# A nanobody against the helical face of ParE

The starting design is a nanobody that rests two loops, CDR2 and CDR3, against plasmid stabilization system protein ParE from Sphingomonas. All structures and binding effects here come from computation, not from laboratory measurement.

Target sequence: MADLRWANLALADLDAIVRHHQASDPALGVELVERIVAAGAFLAQLPEAGPLTIRGRRKWRVPKTPYLLFYRVAPDHIRVLRVLHGARDLAGRQ

Starting nanobody: QVQLQESGGGLVQAGGSLRLSCAASGRTDDILVVGWFRQAPGKEREFVAAIFFIGDVTKYVDSVKGRFTISRDNSKNTVYLEMNSLKPEDTAVYYCGAQDITKPAGRGEEYYQYWGQGTQVTVSS

Modelled complex:
């Protein structure tokens, strides 16, 4: 079982999700982050579940959300690098 | 690796007010949620209120809405539960718990990895 770590940019992505929903549906913003954290915890137990992308990163769609985790596998942990909306991934996000 | 310490409980008359504090120490950077739960004698521990550290979004059980306010002070790693208009049915041991962003997240108490020892709140009529 690997440890779960979050890059600073991934934490900022989570903050942006909550802020995006804050005026309209703050409970939804929280629910999305809860699902995203649960998906990260799942990947820590099964690090190679997400298909490889280029540059040694893996991606994983968070169930019941439009968000993707982008993460890297190390011997003793996974590191979530970004949490991005699937539409942004299709548009060639940074 | 997070330690939680509740304080601020006591005896108060119905209609009165108390403010509970939950002081966190240790690896506090990983805290995602702090929640307050309460347990009356012979009952299961029940959810009262929570604050989500991303965006400071708050949630309350219906029976305390409008009477209780959860808040936090980032500079002191402290979460507060301000309880107003207290009723005898609010009598319980109040516990704070915390969820770690590196562990599975969810709504039930099973998702809280760290717990304080509890503080007694007694509301007399």
């Amino acid at each position: 079982m690997a440890d779960l770590r979050w890059a600073n940019l991934a934490l900022a992505d989570l903050d942006a999700i909550v802020r995006h929903h804050q005026a309209s549906d703050p409970a939804l913003g929280v629910e999305l982050v809860e699902r995203i954290v649960a998906a990260g915890a799942f990947l820590a137990q099964l690090p190679e579940a997400g298909p490889l992308t280029i540059r040694g990163r893996r991606k994983w769609r968070v169930p019941k959300t439009p968000y993707l985790l982008f993460y890297r596998v190390a011997p003793d942990h996974i590191r979530v690098l970004r949490v991005l909306h699937g539409a942004r991934d299709l548009a060639g996000r940074q | 690796q997070v330690q939680l310490q509740e304080s601020g409980g006591g005896l108060v008359q119905a209609g009165g007010s108390l403010r509970l504090s939950c002081a966190a120490s240790g690896r506090t950077d990983d805290i995602l949620v702090v929640g307050w739960f309460r347990q009356a004698p012979g009952k299961e521990r029940e959810f009262v209120a929570a604050i989500f550290f991303i965006g400071d979004v708050t949630k309350y059980v219906d029976s305390v809405k409008g009477r209780f306010t959860i808040s936090r002070d980032n500079s002191k790693n402290t979460v507060y539960l301000e309880m107003n208009s207290l009723k005898p049915e609010d009598t319980a041991v109040y516990y704070c718990g915390a969820q770690d962003i590196t562990k599975p997240a969810g709504r039930g108490e099973e998702y809280y990895q760290y717990w304080g020892q509890g503080t007694q709140v007694t509301v007399s009529s």

Residues are numbered sequentially along each chain, not by an antibody scheme. CDR2 lies on the target's helices, between Leu14 and Val33. CDR3 covers the helical residues Glu34, Val37 and Ala41 and reaches Leu4 and Trp6 on a strand. Every mutation is in the nanobody and is made on the parent, the best design so far.

## The CDR2 and CDR3 contacts

Q: Gly55 in CDR2 makes a backbone hydrogen bond to the target's Gln22, and Pro104 in CDR3 touches its Ala41. What does G55T+P104I do?

A: Predicted affinity is much lower, and no reliable binding pose emerges. Glycine and proline both shape a backbone in unusual ways, so either replacement could distort its loop.

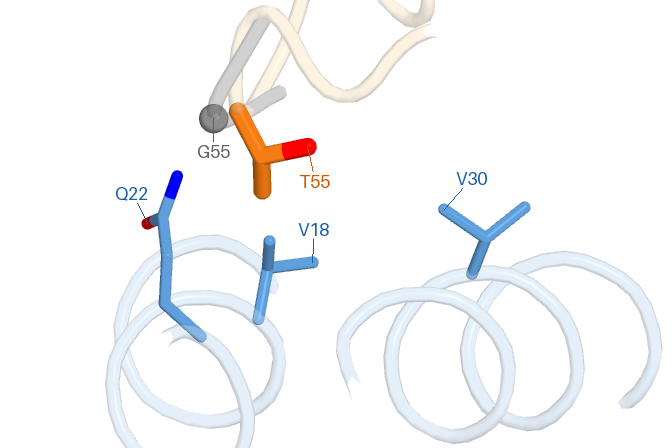
G55T laid onto the parent's pose, with the old side chain gray, the new one orange, and the target's Val18, Gln22 and Val30 blue. Here and below, any dashes link polar atoms that lie close in one sampled model; the text counts only contacts that most of the models share.

Q: Ile101 rests on the target's Trp6 and Val37, with a backbone hydrogen bond to Trp6, while Arg107 forms a salt bridge with its Glu34. How does I101M+R107Y fare?

A: It underperforms badly in silico. Met101 keeps those contacts and adds the target's Leu11, while Tyr107 finds no lasting partner. The design cannot tell us which mutation is responsible.

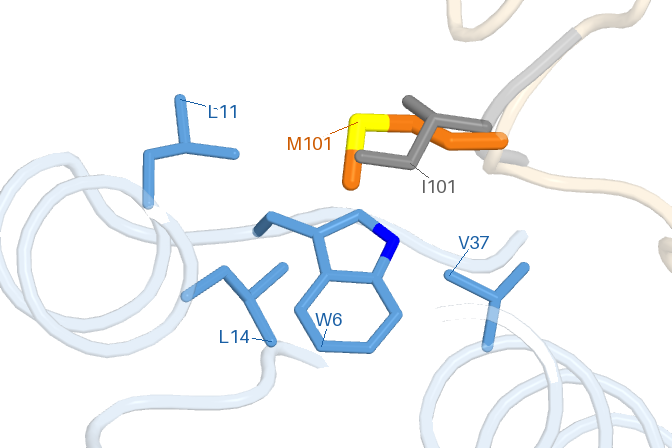
I101M beside the target's Trp6, Leu11, Leu14 and Val37.

Q: Phe52 in CDR2 lies against the target's Val30 and Val33. What happens with F52A?

A: The design is a far poorer predicted binder and cannot be placed with confidence. A methyl group probably leaves this hydrophobic patch uncovered.

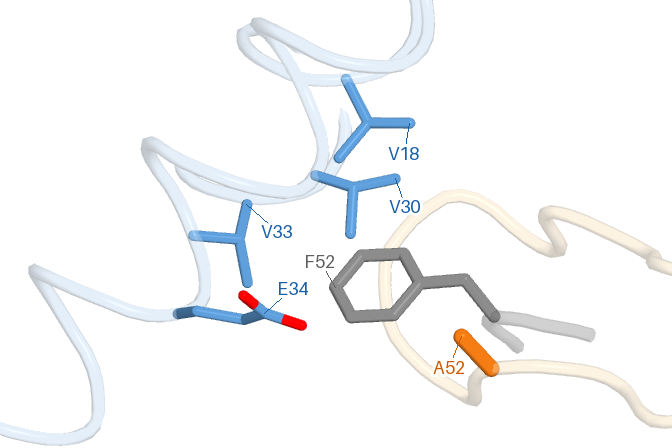
F52A with the target's Val18, Val30, Val33 and Glu34.

Q: Ala105 in CDR3 sits against the target's Glu34 and Val37. What is the effect of A105M?

A: It scores below the parent. Met105 retains only Val37, and the binder's Arg107 stops packing against Glu34. The longer side chain may push the loop off the helix.

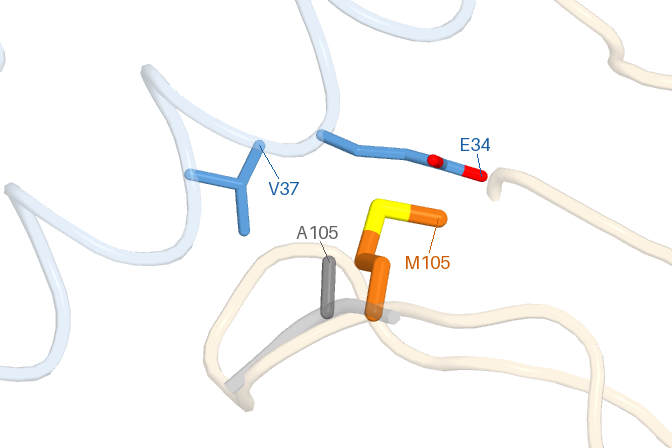
A105M near the target's Glu34 and Val37.

Q: F52G+A105Y alters the residue on the target's Val30 and Val33 together with the one on its Glu34 and Val37. What follows?

A: This is expected to be a much weaker binder, with no dependable pose. Glycine likely leaves a hole and tyrosine may crowd the helix, though their effects cannot be separated.

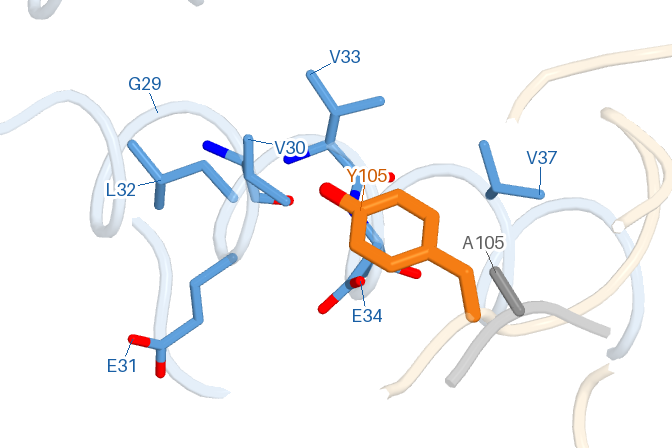
A105Y laid onto the parent's pose, with target residues Gly29 through Glu34 and Val37.

Q: How does G55Y+P104I compare, again replacing the glycine bonded to the target's Gln22 and the proline on its Ala41?

A: It scores far below the parent, and its placement is uncertain. Both designs containing Ile104 also replace Gly55, so neither shows what isoleucine does alone.

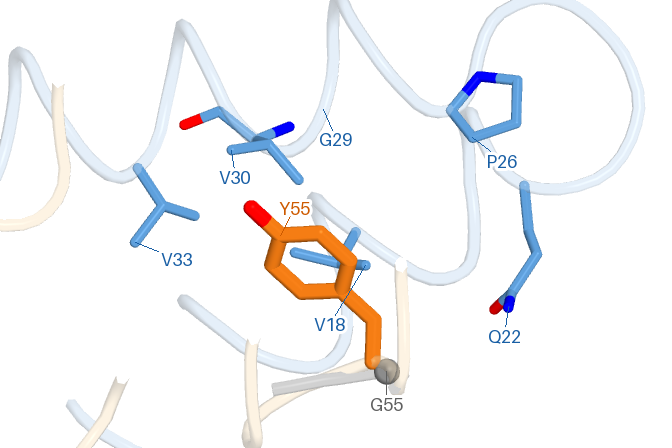
G55Y laid onto the parent's pose, near the target's Val18, Gln22, Pro26 and Val30.

Q: What about F52L, at the position covering the target's Val30 and Val33?

A: Predicted affinity is about unchanged, and the parent stays. Leu52 touches only Val30, yet apparently supplies the hydrophobic bulk that alanine lacks. An aromatic ring seems optional.

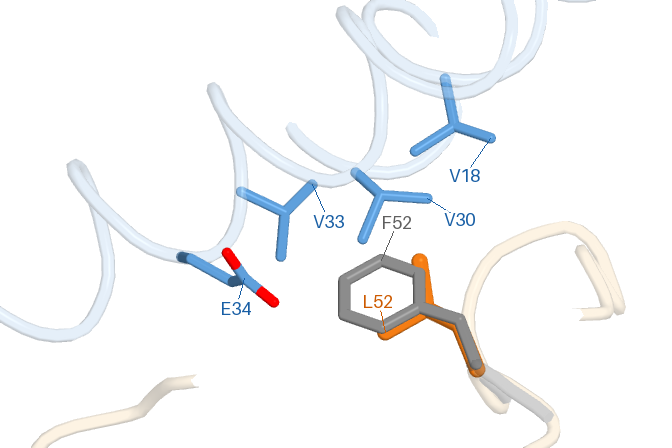
F52L with the target's Val18, Val30, Val33 and Glu34.

Q: F52A+P104S swaps the ring on the target's Val30 and Val33 and the proline on its Ala41. Where does it rank?

A: It underperforms by a wide margin in silico, with no trustworthy pose. F52A does that by itself, so we learn little about serine.

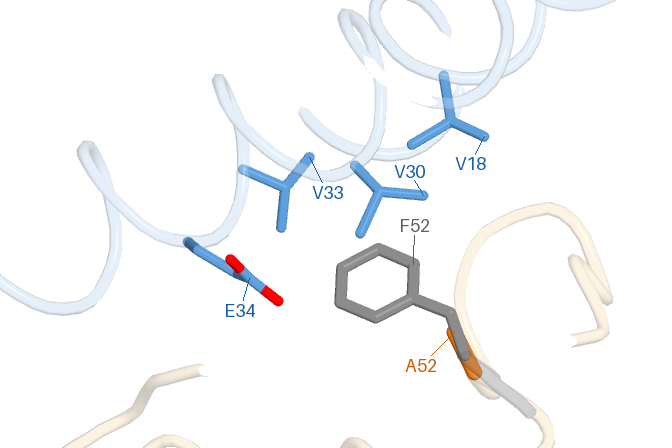
F52A among the target's Val18, Val30, Val33 and Glu34.

Q: What does G55L do alone, at the backbone contact with the target's Gln22?

A: Predicted affinity is far lower, and the model settles on no convincing pose. The turn may need backbone angles that favor glycine, or lack room for a side chain. Either would fit the threonine and tyrosine designs too.

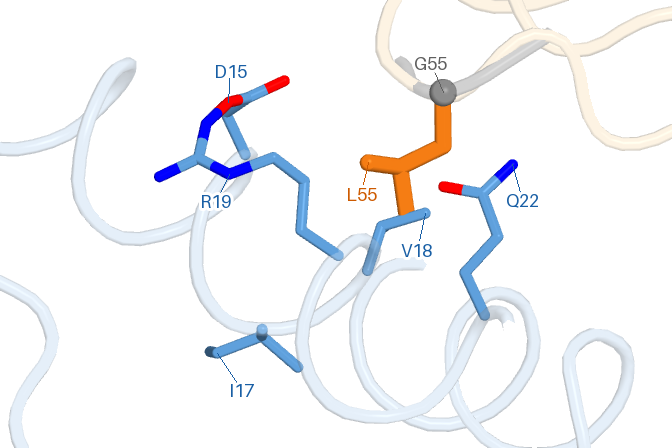
G55L laid onto the parent's pose, near the target's Asp15, Val18, Arg19 and Gln22.

## Around the target's Glu34, Val37 and Ala41

Q: Arg107 packs against the target's Glu34 and pairs with its charge. How does R107P turn out?

A: It outperforms the parent in silico and becomes the new parent. Pro107 only grazes Glu34, which the binder's Phe52 now contacts. Exposed salt bridges often contribute little, and proline may help by stiffening CDR3.

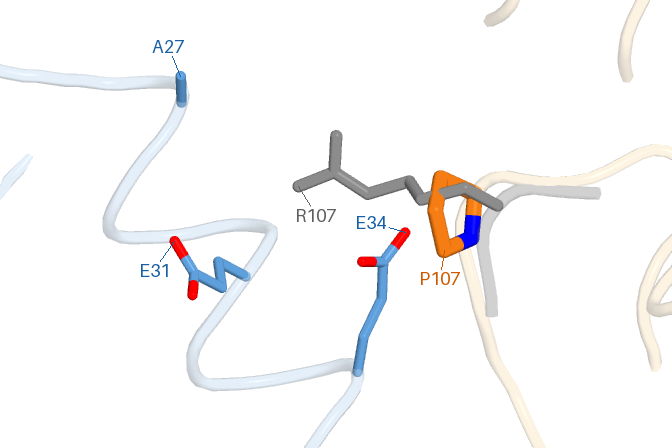
R107P with the target's Ala27, Glu31 and Glu34.

Q: Ala105 touches the target's Glu34 and Val37, and Pro107 brushes Glu34. What comes of A105V+P107L?

A: The result is a much poorer predicted binder, lacking a credible pose. Branched valine may be too wide for position 105, and leucine gives up proline's rigidity. Either could be the cause.

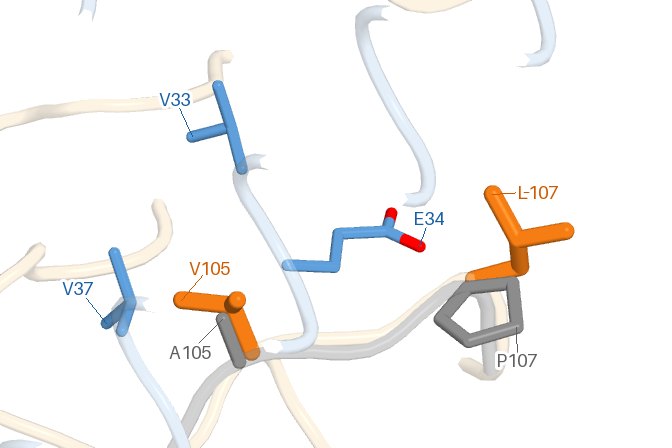
A105V+P107L laid onto the parent's pose, by the target's Val33, Glu34 and Val37.

Q: Phe52 now meets the target's Val30 and Glu34, while Lys103 in CDR3 hardly reaches its Val37 and Ala41. What does F52L+K103G do?

A: It scores well below the parent. Leu52 keeps only Val30, and Gly103 remains marginal. The binder's Leu32 gains the target's Val37, but its Val57 loses the target's Pro26. Since F52L was neutral in the earlier parent, suspicion falls on glycine, which could loosen the loop.

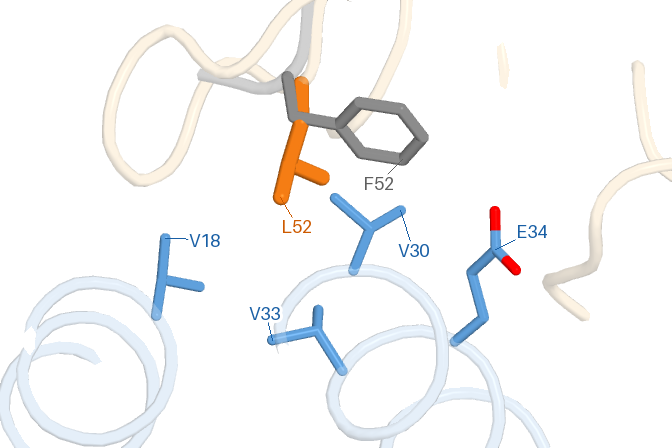
F52L near the target's Val18, Val30, Val33 and Glu34.

Q: How does K103R fare, given lysine's faint contact with the target's Val37 and Ala41?

A: It is expected to be a weaker binder. Arginine keeps the charge and the same faint contacts, so the interface offers no clear explanation.

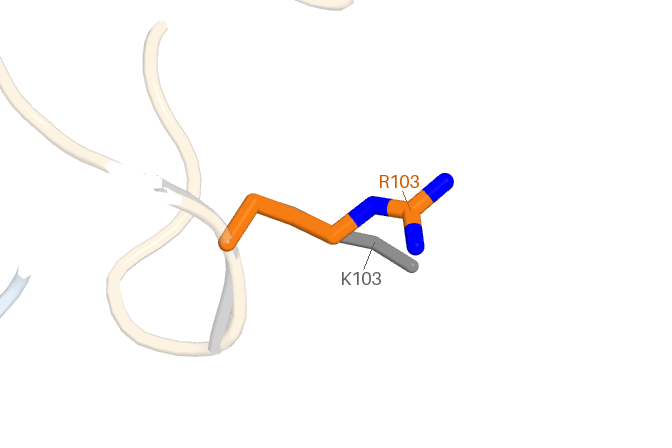
K103R, with no target residue close enough to be drawn.

## CDR1 and the loops along the helices

Q: The binder's own Val33, in CDR1, has no stable target contact, and Phe52 lies on the target's Val30 and Glu34. What happens with V33T+F52L?

A: Predicted affinity is higher, and both mutations pass into the new parent. Leu52 covers the target's Val30 and Val33, and the binder's Leu32 meets the target's Val37. Thr33 stays off the target but may help the loops settle. Neither mutation is tested alone in this background, and the Leu32 contact also appears with F52L+K103G, so it cannot be the whole explanation.

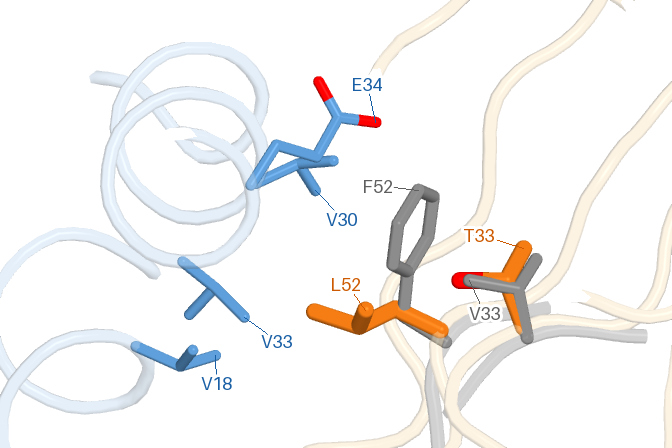
V33T+F52L with the target's Val18, Val30, Val33 and Glu34.

Q: Ala105 still sits on the target's Glu34 and Val37. What is the verdict on A105R?

A: It is a far poorer predicted binder, with no well-defined pose. Arginine could in principle pair with Glu34, but every larger residue tried here accompanies a loss, suggesting that space is tight.

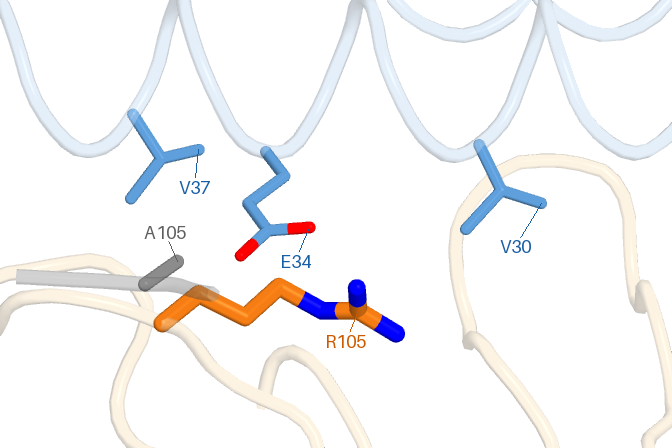
A105R near the target's Val30, Glu34 and Val37.

Q: Ile54 in CDR2 nestles against the target's Leu14, Asp15 and Val18, and Lys103 skims its Val37 and Ala41. How does I54M+K103S compare?

A: It underperforms sharply in silico and cannot be positioned reliably. Flexible methionine may fit less snugly than isoleucine, but other replacements of Lys103 also accompany losses, so the cause remains open.

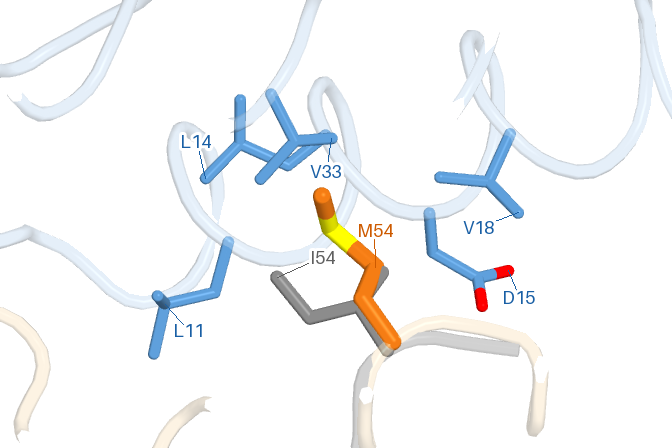
I54M laid onto the parent's pose, near the target's Leu11, Leu14, Asp15 and Val18.

## The resulting interface

The best design is V33T+F52L+R107P. It scores far above the starting nanobody, and its predicted interface is confident.

Final nanobody: QVQLQESGGGLVQAGGSLRLSCAASGRTDDILTVGWFRQAPGKEREFVAAILFIGDVTKYVDSVKGRFTISRDNSKNTVYLEMNSLKPEDTAVYYCGAQDITKPAGPGEEYYQYWGQGTQVTVSS

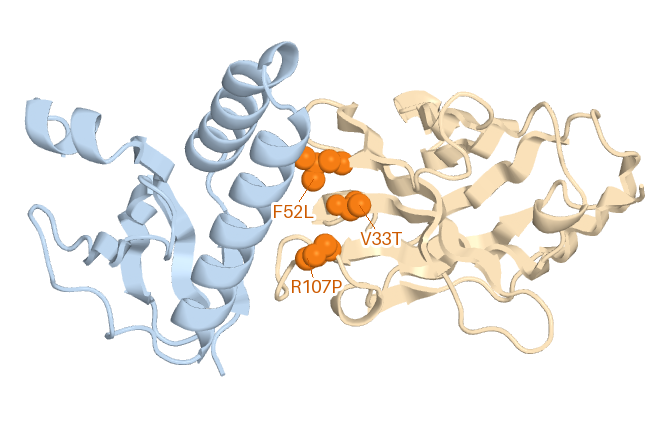
The whole final complex, with the target pale blue, the binder pale orange, and side chains that differ from the start as orange spheres.

The predictions favor close, mostly hydrophobic coverage of ParE's helices. In CDR2, position 52 needs leucine or phenylalanine over the target's Val30 and Val33. Ile54 covers the target's Leu14, Asp15 and Val18, and Val57 its Pro26 and Val30.

In CDR3, Ile101 packs on the target's Trp6 and Val37 and hydrogen-bonds to Trp6 through its backbone, while Thr102 meets the target's Leu4 and Pro104 its Ala41. Position 105 favors small alanine against the target's Glu34 and Val37, with CDR1's Leu32 also on Val37. Several of these residues are never varied alone, so they describe a modelled fit without proving it the best possible.

Residues with little or no contact matter too. The predictions favor Pro107 over a salt bridge to the target's Glu34, Thr33 in combination with Leu52, and keeping Lys103. They argue against a tiny residue at 52, a bulky one at 105, and replacing Gly55.